User: Here is the target, a peptidase inhibitor family I36 protein from Frankia gtarii: PAPGFSTAPTKSGRNDGGGSATHLDGVCNLYSTGDGDLCLWYFQKYWGSHADFYVSDNNLNNNTFSSLGIGQGSQVGNNAESAWNYDQHLTARVYTGVNSTGTWGTISPSSGGDFTSTFINNVESFIWT
And here is the starting antibody Fv: VH: EVKLEESGGGLVQPGGSMKLSCAASGFPLGQYDMDWVRQSPEKGLEWVAEIKMKLLNYATNYAESVKGRFTISRDDSRSVVYLQMNNLKPEDTGIYYCTGMNIPYWGQGTTLTVSS VL: DIVLTQSPASLAVSLGQRATISCRASESVFENRRNYLNWFQQKAGQPPKFLIYAGSKLDSGVPARFSGSGSGTDFSLIIHPVEEDDTAVYFCQQSKDTPITFGGGTKLEIK

Structure prediction before any mutation:
Amino acid sequence: PAPGFSTAPTKSGRNDGGGSATHLDGVCNLYSTGDGDLCLWYFQKYWGSHADFYVSDNNLNNNTFSSLGIGQGSQVGNNAESAWNYDQHLTARVYTGVNSTGTWGTISPSSGGDFTSTFINNVESFIWT
Amino acid sequence: EVKLEESGGGLVQPGGSMKLSCAASGFPLGQYDMDWVRQSPEKGLEWVAEIKMKLLNYATNYAESVKGRFTISRDDSRSVVYLQMNNLKPEDTGIYYCTGMNIPYWGQGTTLTVSS
Amino acid sequence: DIVLTQSPASLAVSLGQRATISCRASESVFENRRNYLNWFQQKAGQPPKFLIYAGSKLDSGVPARFSGSGSGTDFSLIIHPVEEDDTAVYFCQQSKDTPITFGGGTKLEIK
């Protein structure tokens, strides 16, 4: 693995917004193992501030966009317009409600784009599958 | 501390060429799309070019007024963005800023004057 | 291209009073429940400084006396109370469509 990172937490863990150690420092990571973050951006086309998530997150309303960019400091829940799944193996399943409730959609490994009308500015949780 | 520092401007005759540089520090440049915007008294602020981050294969886009004459490029390992400007016209005169739609910061600008 | 028209081109406002700067877009910049309209401040000899995004949200560190209002095609930047430090040119900018475009600017002076 690359120098300078600890043993990665499991992708199956839940994050209710209280576990700040699992919210990375605003860097969208892809590790040598093929493990990677889900990154969410404030604007379409990967514009603005982004937030990075290595583990599943049950409540995005407890997270803020942390990278340099417009929208930095804003709540992630219901404020993301685009996403990229850097993980090479796992699918990110995004939900319109907290705790994996509501309507869901998927973002395949090594893929992303602008959220569709159902999800744009409307995602509140996600899990790795 | 985020810092964007443009350089390379100056006086050039019509038809000439110039290369601008933008040195970036304080953030991981490779994860950001970057832009050049210019400012003149006649046209105000005018977007010139963008170059996408590595994730998007460094794709480029240009304003119609500069297509075919200007080339934006980047070297993420050196944290620099460039603007190569060829076949310059008096209309290209202005202050050139390095910025980005992802970034709420602009550099101080570098002045290009295209005149005989 | 979306054309942004600002008015007035300049205004002079007494210290402590209210300044209102208008920006009109040739097409709506509202989509996805969000306005793609930003405001910038440019003081003499300085680059533009970001103030407001999404039509009305203040960037971090911007004083609360700045506010933005409007939706769709008609937007206002409001400064109240005006302070001497507010002498500058103010620009609106849209980020809904490529190419991104800017308003022509409004010069604010303190009487």
């Amino acid at each position: 693995p690359a120098p300078g990172f600890s043993t990665a937490p499991t992708k199956s863990g839940r994050n209710d917004g209280g576990g700040s150690a699992t919210h990375l420092d605003g860097v969208c990571n892809l590790y040598s193992t093929g493990d990677g973050d889900l990154c969410l951006w404030y604007f379409q086309k990967y514009w603005g501030s982004h937030a990075d998530f290595y583990v599943s997150d049950n409540n995005l309303n407890n997270n803020t966009f942390s990278s340099l960019g417009i929208g930095q400091g804003s709540q992630v829940g219901n404020n993301a317009e685009s996403a990229w799944n850097y993980d090479q193996h796992l699918t990110a399943r995004v939900y319109t409600g907290v705790n994996s409730t509501g309507t869901w959609g998927t973002i395949s490994p090594s893929s992303g784009g602008d959220f569709t009308s159902t999800f744009i500015n409307n995602v509140e949780s996600f899990i790795w599958t | 501390e985020v810092k964007l520092e443009e350089s390379g401007g100056g006086l050039v005759q019509p038809g000439g060429s110039m290369k601008l540089s933008c040195a970036a520090s304080g953030f991981p440049l490779g994860q950001y799309d970057m832009d050049w915007v210019r400012q003149s008294p006649e046209k105000g602020l005018e977007w010139v070019a963008e170059i996408k981050m590595k994730l998007l294969n460094y794709a480029t886009n240009y304003a119609e007024s500069v297509k075919g004459r200007f080339t934006i490029s980047r070297d993420d390992s050196r944290s620099v963005v460039y603007l190569q400007m060829n076949n310059l016209k008096p209309e290209d005169t202005g202050i050139y800023y390095c910025t980005g739609m992802n970034i709420p910061y602009w550099g101080q600008g570098t002045t290009l004057t295209v005149s005989s | 291209d979306i054309v942004l028209t600002q008015s007035p081109a300049s205004l002079a406002v007494s210290l402590g009073q209210r300044a209102t700067i208008s920006c009109r877009a040739s097409e709506s910049v509202f989509e996805n429940r969000r306005n793609y309209l930003n405001w910038f401040q440019q003081k003499a000899g300085q680059p533009p400084k970001f103030l407001i995004y999404a039509g009305s949200k203040l960037d971090s560190g911007v004083p609360a006396r700045f506010s933005g209002s409007g939706s769709g095609t008609d937007f206002s930047l409001i400064i109240h109370p005006v302070e001497e430090d507010d002498t500058a040119v103010y620009f609106c900018q849209q980020s809904k469509d490529t190419p991104i475009t800017f308003g022509g600017g409004t010069k604010l002076e303190i009487k």
Where do they meet?

Advisor: The site spans an aromatic stretch from Tyr42 to Trp47, a loop bearing Leu68 and Ile70, and residues including Glu81 and Trp84. Target residues have no prefix; H: and L: mark the antibody's heavy and light chains, each numbered sequentially. Every structure and binding effect here is computed, not measured.

User: If we mutate H:leucine 56 to phenylalanine and L:tyrosine 36 to aspartate, do we lose affinity?

Advisor: Yes, predicted affinity falls. H:Phe56 keeps Tyr46 and adds Trp84, but L:Asp36 gives up tyrosine's packing on Phe43 and hydrogen bond to Glu81. Placing an acid near Glu81 may also cost something.

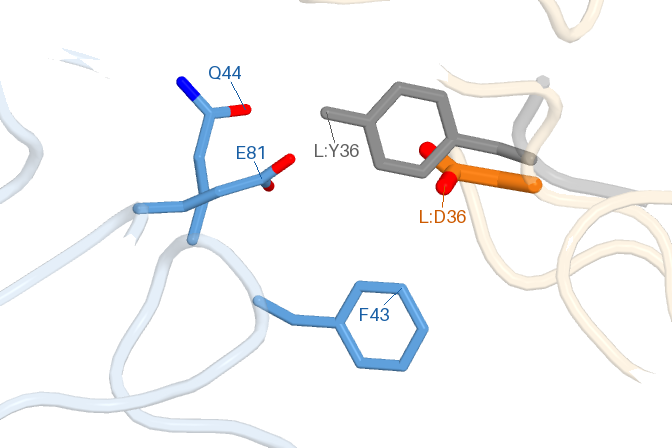
L:tyrosine 36 to aspartate near Phe43 and Glu81, with the old side chain gray, the new orange and target residues blue. Throughout, dashed lines are the polar contacts of just the one model drawn; only those that persist from model to model count as bonds in the text.

User: Label H:leucine 55 to tryptophan with H:asparagine 102 to arginine as gain, loss or neutral.

Advisor: A large predicted loss. In CDR-H2, H:Leu55 rests on Trp84 and Tyr86; tryptophan keeps only Tyr86. In CDR-H3, H:Arg102 stays on Trp47 and reaches Phe43, perhaps burying its charge unfavorably. Either could be responsible.

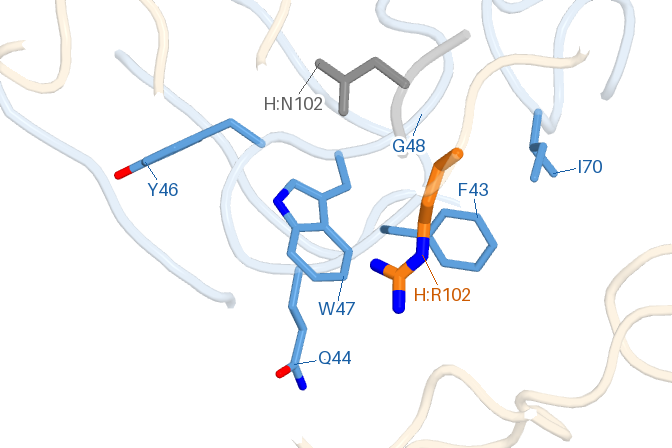
H:asparagine 102 to arginine near Phe43, Trp47 and Ile70.

User: Could H:tyrosine 105 to glutamine with L:arginine 33 to serine give a tighter hold?

Advisor: Yes, the modelled hold is tighter, and this becomes the current lead. H:Tyr105 leans on Leu68 and L:Arg33 grazes Ile120, while neither replacement makes a steady contact. The contacts don't explain the gain.

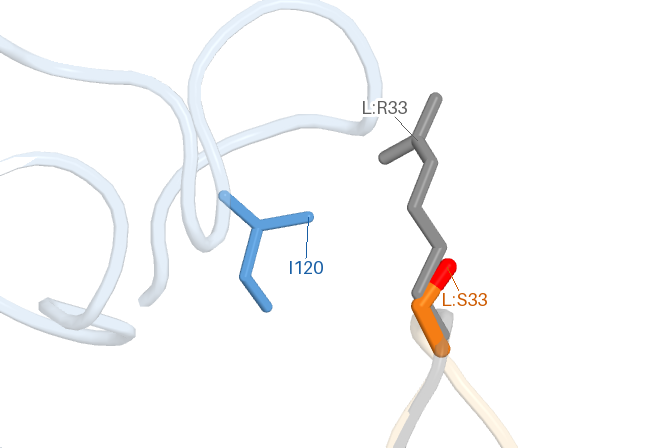
L:arginine 33 to serine near Ile120.

User: Would I regret ordering H:lysine 54 to leucine with L:arginine 34 to isoleucine?

Advisor: Probably; predicted binding gets worse. L:Arg34, in CDR-L1, forms a salt bridge with Glu81 and hydrogen bonds to Asn79, Asn121 and the Tyr42 backbone. Isoleucine merely rests on Phe43. Neither residue at H:54 has a steady contact, so the lost polar network is the likelier cause.

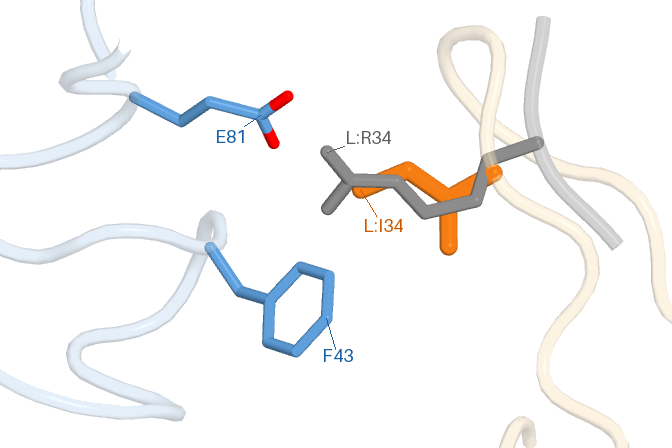
L:arginine 34 to isoleucine near Phe43 and Glu81, with the old binder laid onto the new pose.

User: Is the variant with H:tyrosine 32 to threonine, H:leucine 56 to tryptophan and H:methionine 101 to leucine worse than the current lead?

Advisor: Yes, it is predicted to be worse. H:Trp56 adds Trp84 and H:Leu101 retains Trp47. However, H:Tyr32 both packs against Leu68 and hydrogen-bonds to its backbone, and threonine seems too short for either.

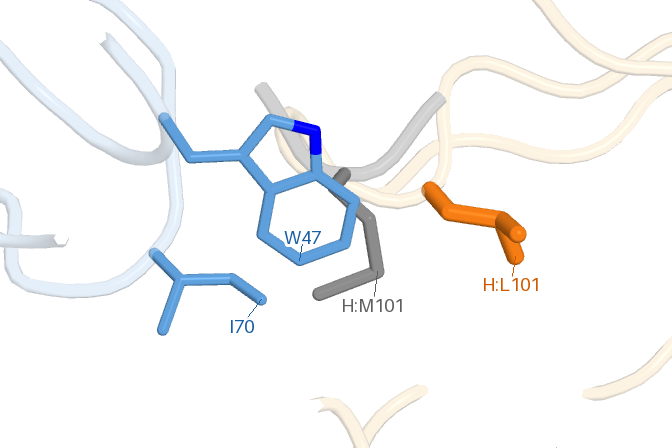
H:methionine 101 to leucine near Trp47 and Ile70.

User: Do we lose affinity with H:glutamine 31 to leucine and H:tyrosine 32 to methionine?

Advisor: Yes, computed affinity falls sharply. H:Leu31 loses glutamine's snug contact with Val27 and its hydrogen bond to the Cys28 backbone. H:Met32 still touches Leu68 but loses the backbone bond there. This edge apparently needs polar tips on CDR-H1.

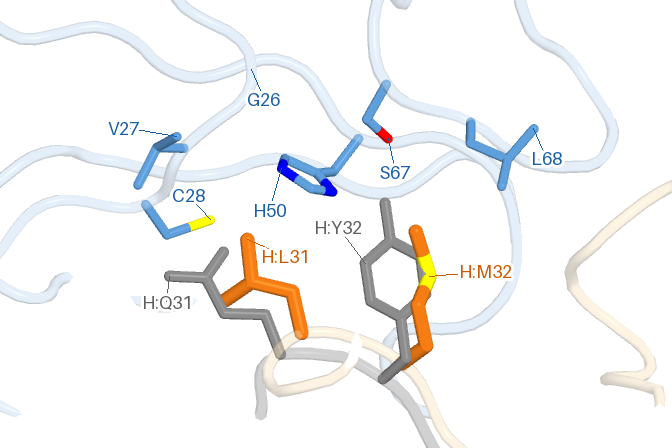
H:glutamine 31 to leucine and H:tyrosine 32 to methionine near Val27, Cys28 and Leu68.

User: Gain, loss or neutral: H:isoleucine 103 to serine, H:proline 104 to histidine and L:arginine 34 to leucine?

Advisor: A predicted loss. Both heavy-chain positions let go of Leu68, with histidine moving to Ile70. L:Leu34 trades arginine's polar network for contact with Phe43. Two patches suffer at once, so their effects can't be separated.

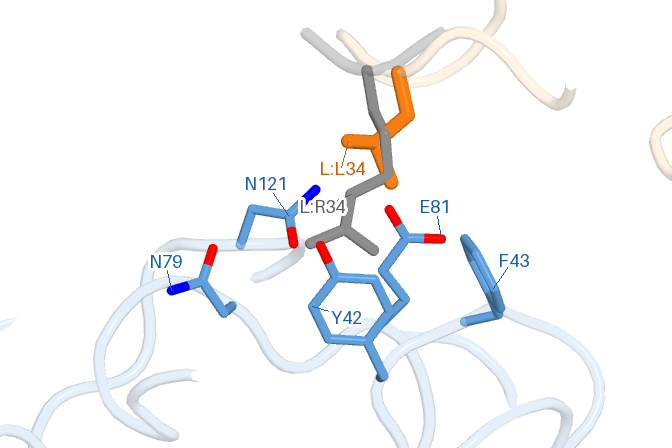
L:arginine 34 to leucine near Phe43, Asn79, Glu81 and Asn121.

User: Could H:leucine 55 to glutamine, H:leucine 56 to isoleucine and L:tyrosine 53 to isoleucine tighten the hold?

Advisor: No, the expected hold is far looser. H:Gln55 loses Trp84, while H:Ile56 keeps Tyr46. The framework residue L:Tyr53 covers Tyr42, Ile70 and Gly71 and hydrogen-bonds to Ser74; isoleucine retains only Ile70. Reduced packing is a plausible cause.

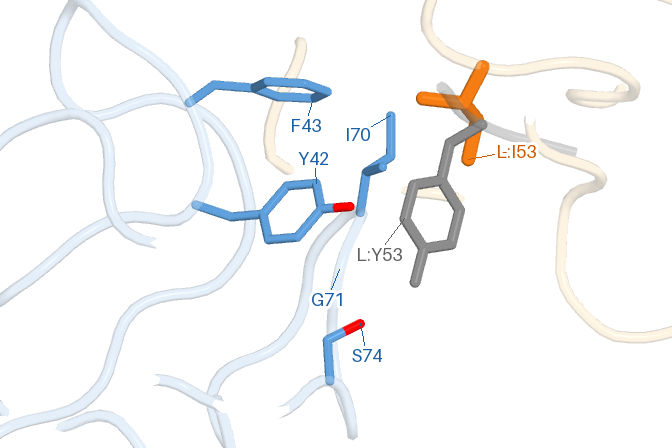
L:tyrosine 53 to isoleucine near Tyr42, Ile70, Gly71 and Ser74.

User: Are H:methionine 53 to lysine and H:leucine 55 to aspartate something I'd regret ordering?

Advisor: Probably; modelled binding gets much worse. H:Lys53 only brushes Tyr46, where methionine sits firmly. H:Asp55 hydrogen-bonds to Tyr86 but abandons leucine's packing there and on Trp84. Charges likely suit this aromatic surface poorly.

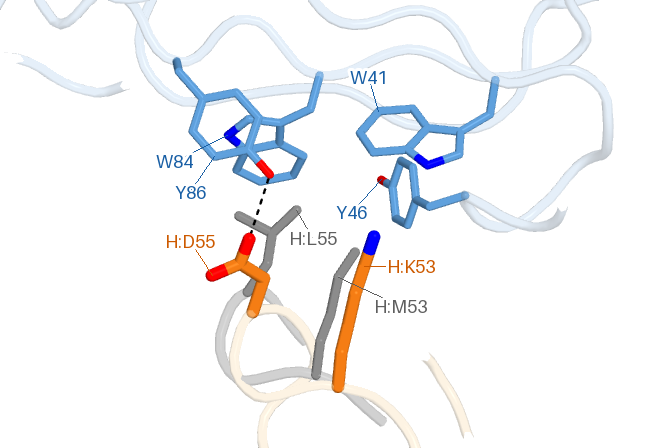
H:methionine 53 to lysine and H:leucine 55 to aspartate near Tyr46, Trp84 and Tyr86.

User: Is L:tyrosine 53 to phenylalanine with L:lysine 96 to glutamine worse than the current lead?

Advisor: No, they're predicted to be comparable, and the lead stays. L:Phe53 preserves the ring's contacts without the Ser74 hydrogen bond, suggesting the hydroxyl is dispensable. L:Gln96 loses only a faint contact with Lys45.

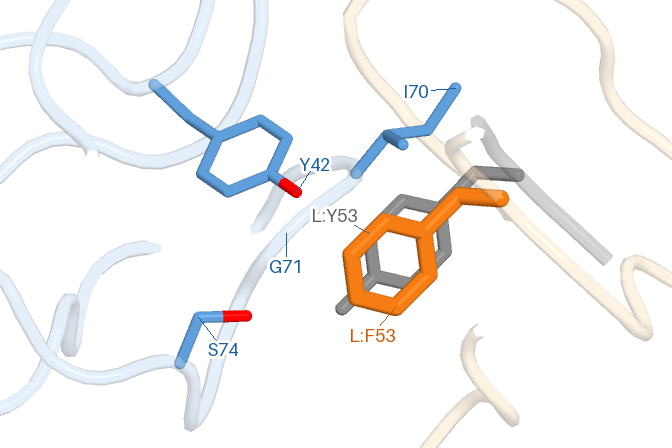
L:tyrosine 53 to phenylalanine near Tyr42, Ile70 and Ser74.

User: If we mutate H:phenylalanine 27 to serine and L:tyrosine 36 to lysine, do we lose affinity?

Advisor: Yes, predicted affinity drops. L:Lys36 keeps Phe43 and turns the Glu81 hydrogen bond into a salt bridge, but H:Ser27 loses phenylalanine's contact with Leu68. An added charge pair need not repay lost hydrophobic packing.

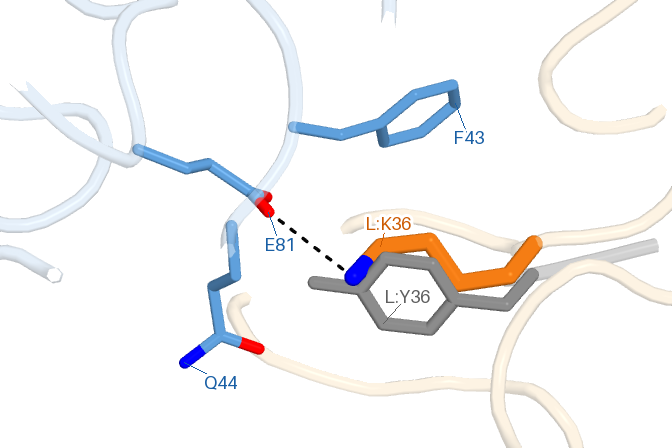
L:tyrosine 36 to lysine near Phe43 and Glu81.

User: How would you label H:asparagine 102 to glutamate, L:serine 95 to tyrosine and L:aspartate 97 to threonine?

Advisor: A predicted gain, making this the current lead. In CDR-L3, L:Ser95 hardly reaches Trp47, whereas tyrosine nestles against both it and Phe43. H:Glu102 keeps Trp47 and the Gly48 hydrogen bond, swapping a bond to Tyr46's backbone for a backbone pairing with Ile70. L:97 has no steady contact either way. The aromatic packing may help, though no trial isolates it.

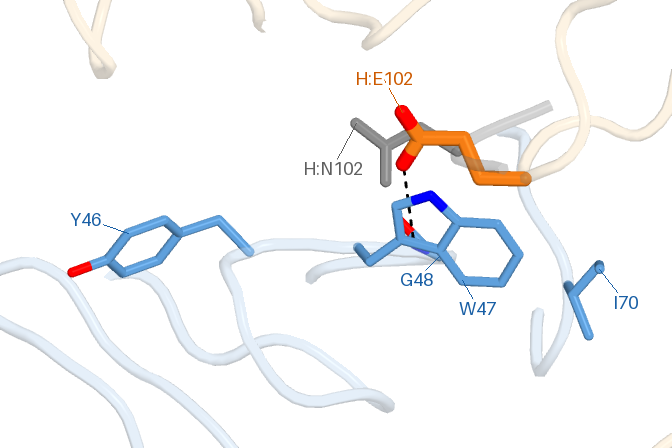
H:asparagine 102 to glutamate near Tyr46, Trp47, Gly48 and Ile70.

User: Could L:phenylalanine 30 to lysine with L:tyrosine 36 to leucine give a tighter hold?

Advisor: Yes, the computed hold tightens, and both mutations join the current lead. L:Leu36 stays on Phe43 without tyrosine's hydrogen bond to Glu81, so that bond looks optional. L:30 has no steady contact before or after. H:Leu55 picks up Tyr46, but the source of the gain is unclear.

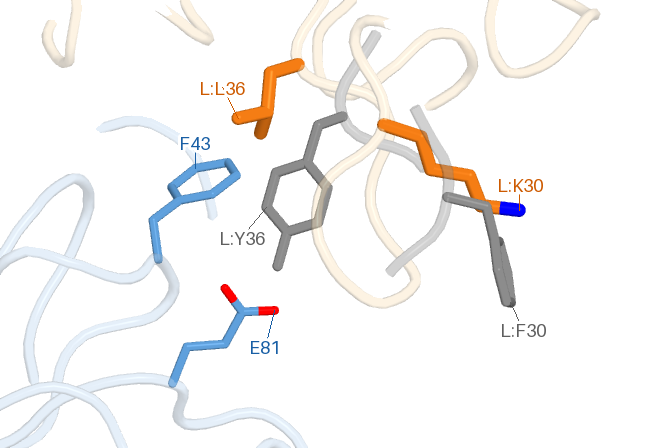
L:phenylalanine 30 to lysine and L:tyrosine 36 to leucine, with Phe43 and Glu81.

User: Would I regret H:leucine 56 to glutamine with L:leucine 58 to threonine?

Advisor: Not really; predicted binding is about unchanged, and the lead stays. Glutamine lies against Tyr46 as leucine does, suggesting H:56 tolerates polarity. Neither residue at L:58 steadily touches the target.

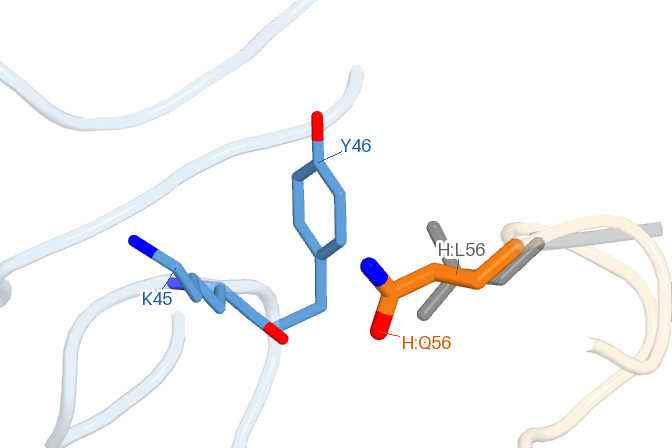
H:leucine 56 to glutamine near Lys45 and Tyr46.

User: Is H:aspartate 33 to glutamate, with H:glutamate 102 to lysine and L:arginine 34 to phenylalanine, worse than the current lead?

Advisor: Yes, far worse in the prediction. H:Glu33 gains a hydrogen bond to Trp47, but H:Lys102 loses those to Gly48 and Ile70. L:Phe34 keeps only Phe43, forfeiting the salt bridge and hydrogen bonds, while L:Leu36 and L:Tyr95 slip off that residue. These losses likely outweigh the new bond.

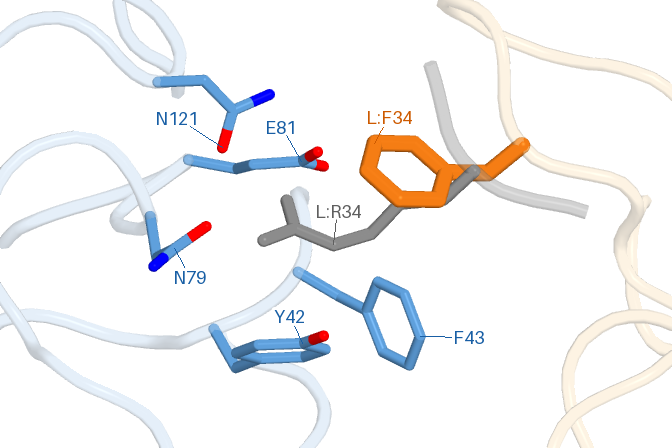
L:arginine 34 to phenylalanine near Tyr42, Phe43, Glu81 and Asn121.

User: Which design is best overall, and what does this target want?

Advisor: The best combines the mutations of trials 3, 12 and 13, and is predicted to bind far better than the start: VH: EVKLEESGGGLVQPGGSMKLSCAASGFPLGQYDMDWVRQSPEKGLEWVAEIKMKLLNYATNYAESVKGRFTISRDDSRSVVYLQMNNLKPEDTGIYYCTGMEIPQWGQGTTLTVSS VL: DIVLTQSPASLAVSLGQRATISCRASESVKENSRNLLNWFQQKAGQPPKFLIYAGSKLDSGVPARFSGSGSGTDFSLIIHPVEEDDTAVYFCQQYKTTPITFGGGTKLEIK

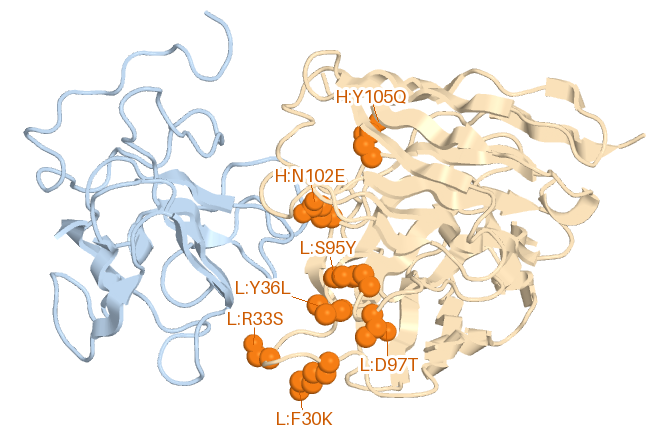
The final complex, target pale blue and binder pale orange, with changed side chains as orange spheres.

The predictions favor arginine at L:34 to engage Glu81 and its polar neighbors, leucine at H:55 against Trp84 and Tyr86, and an aromatic ring at L:53 over Ile70. Around Phe43 and Trp47, they favor the combination of L:Leu36, L:Tyr95 and H:Glu102. They also favor hydrophobic cover for Leu68 from H:Phe27, H:Ile103 and H:Pro104, with H:Gln31 and H:Tyr32 bonding to the target's backbone.

They disfavor hydrophobic replacements at L:34, positive charge at H:102, charge at L:36, and bulky or polar residues at H:55. Every trial changes several residues, so these preferences remain inferences.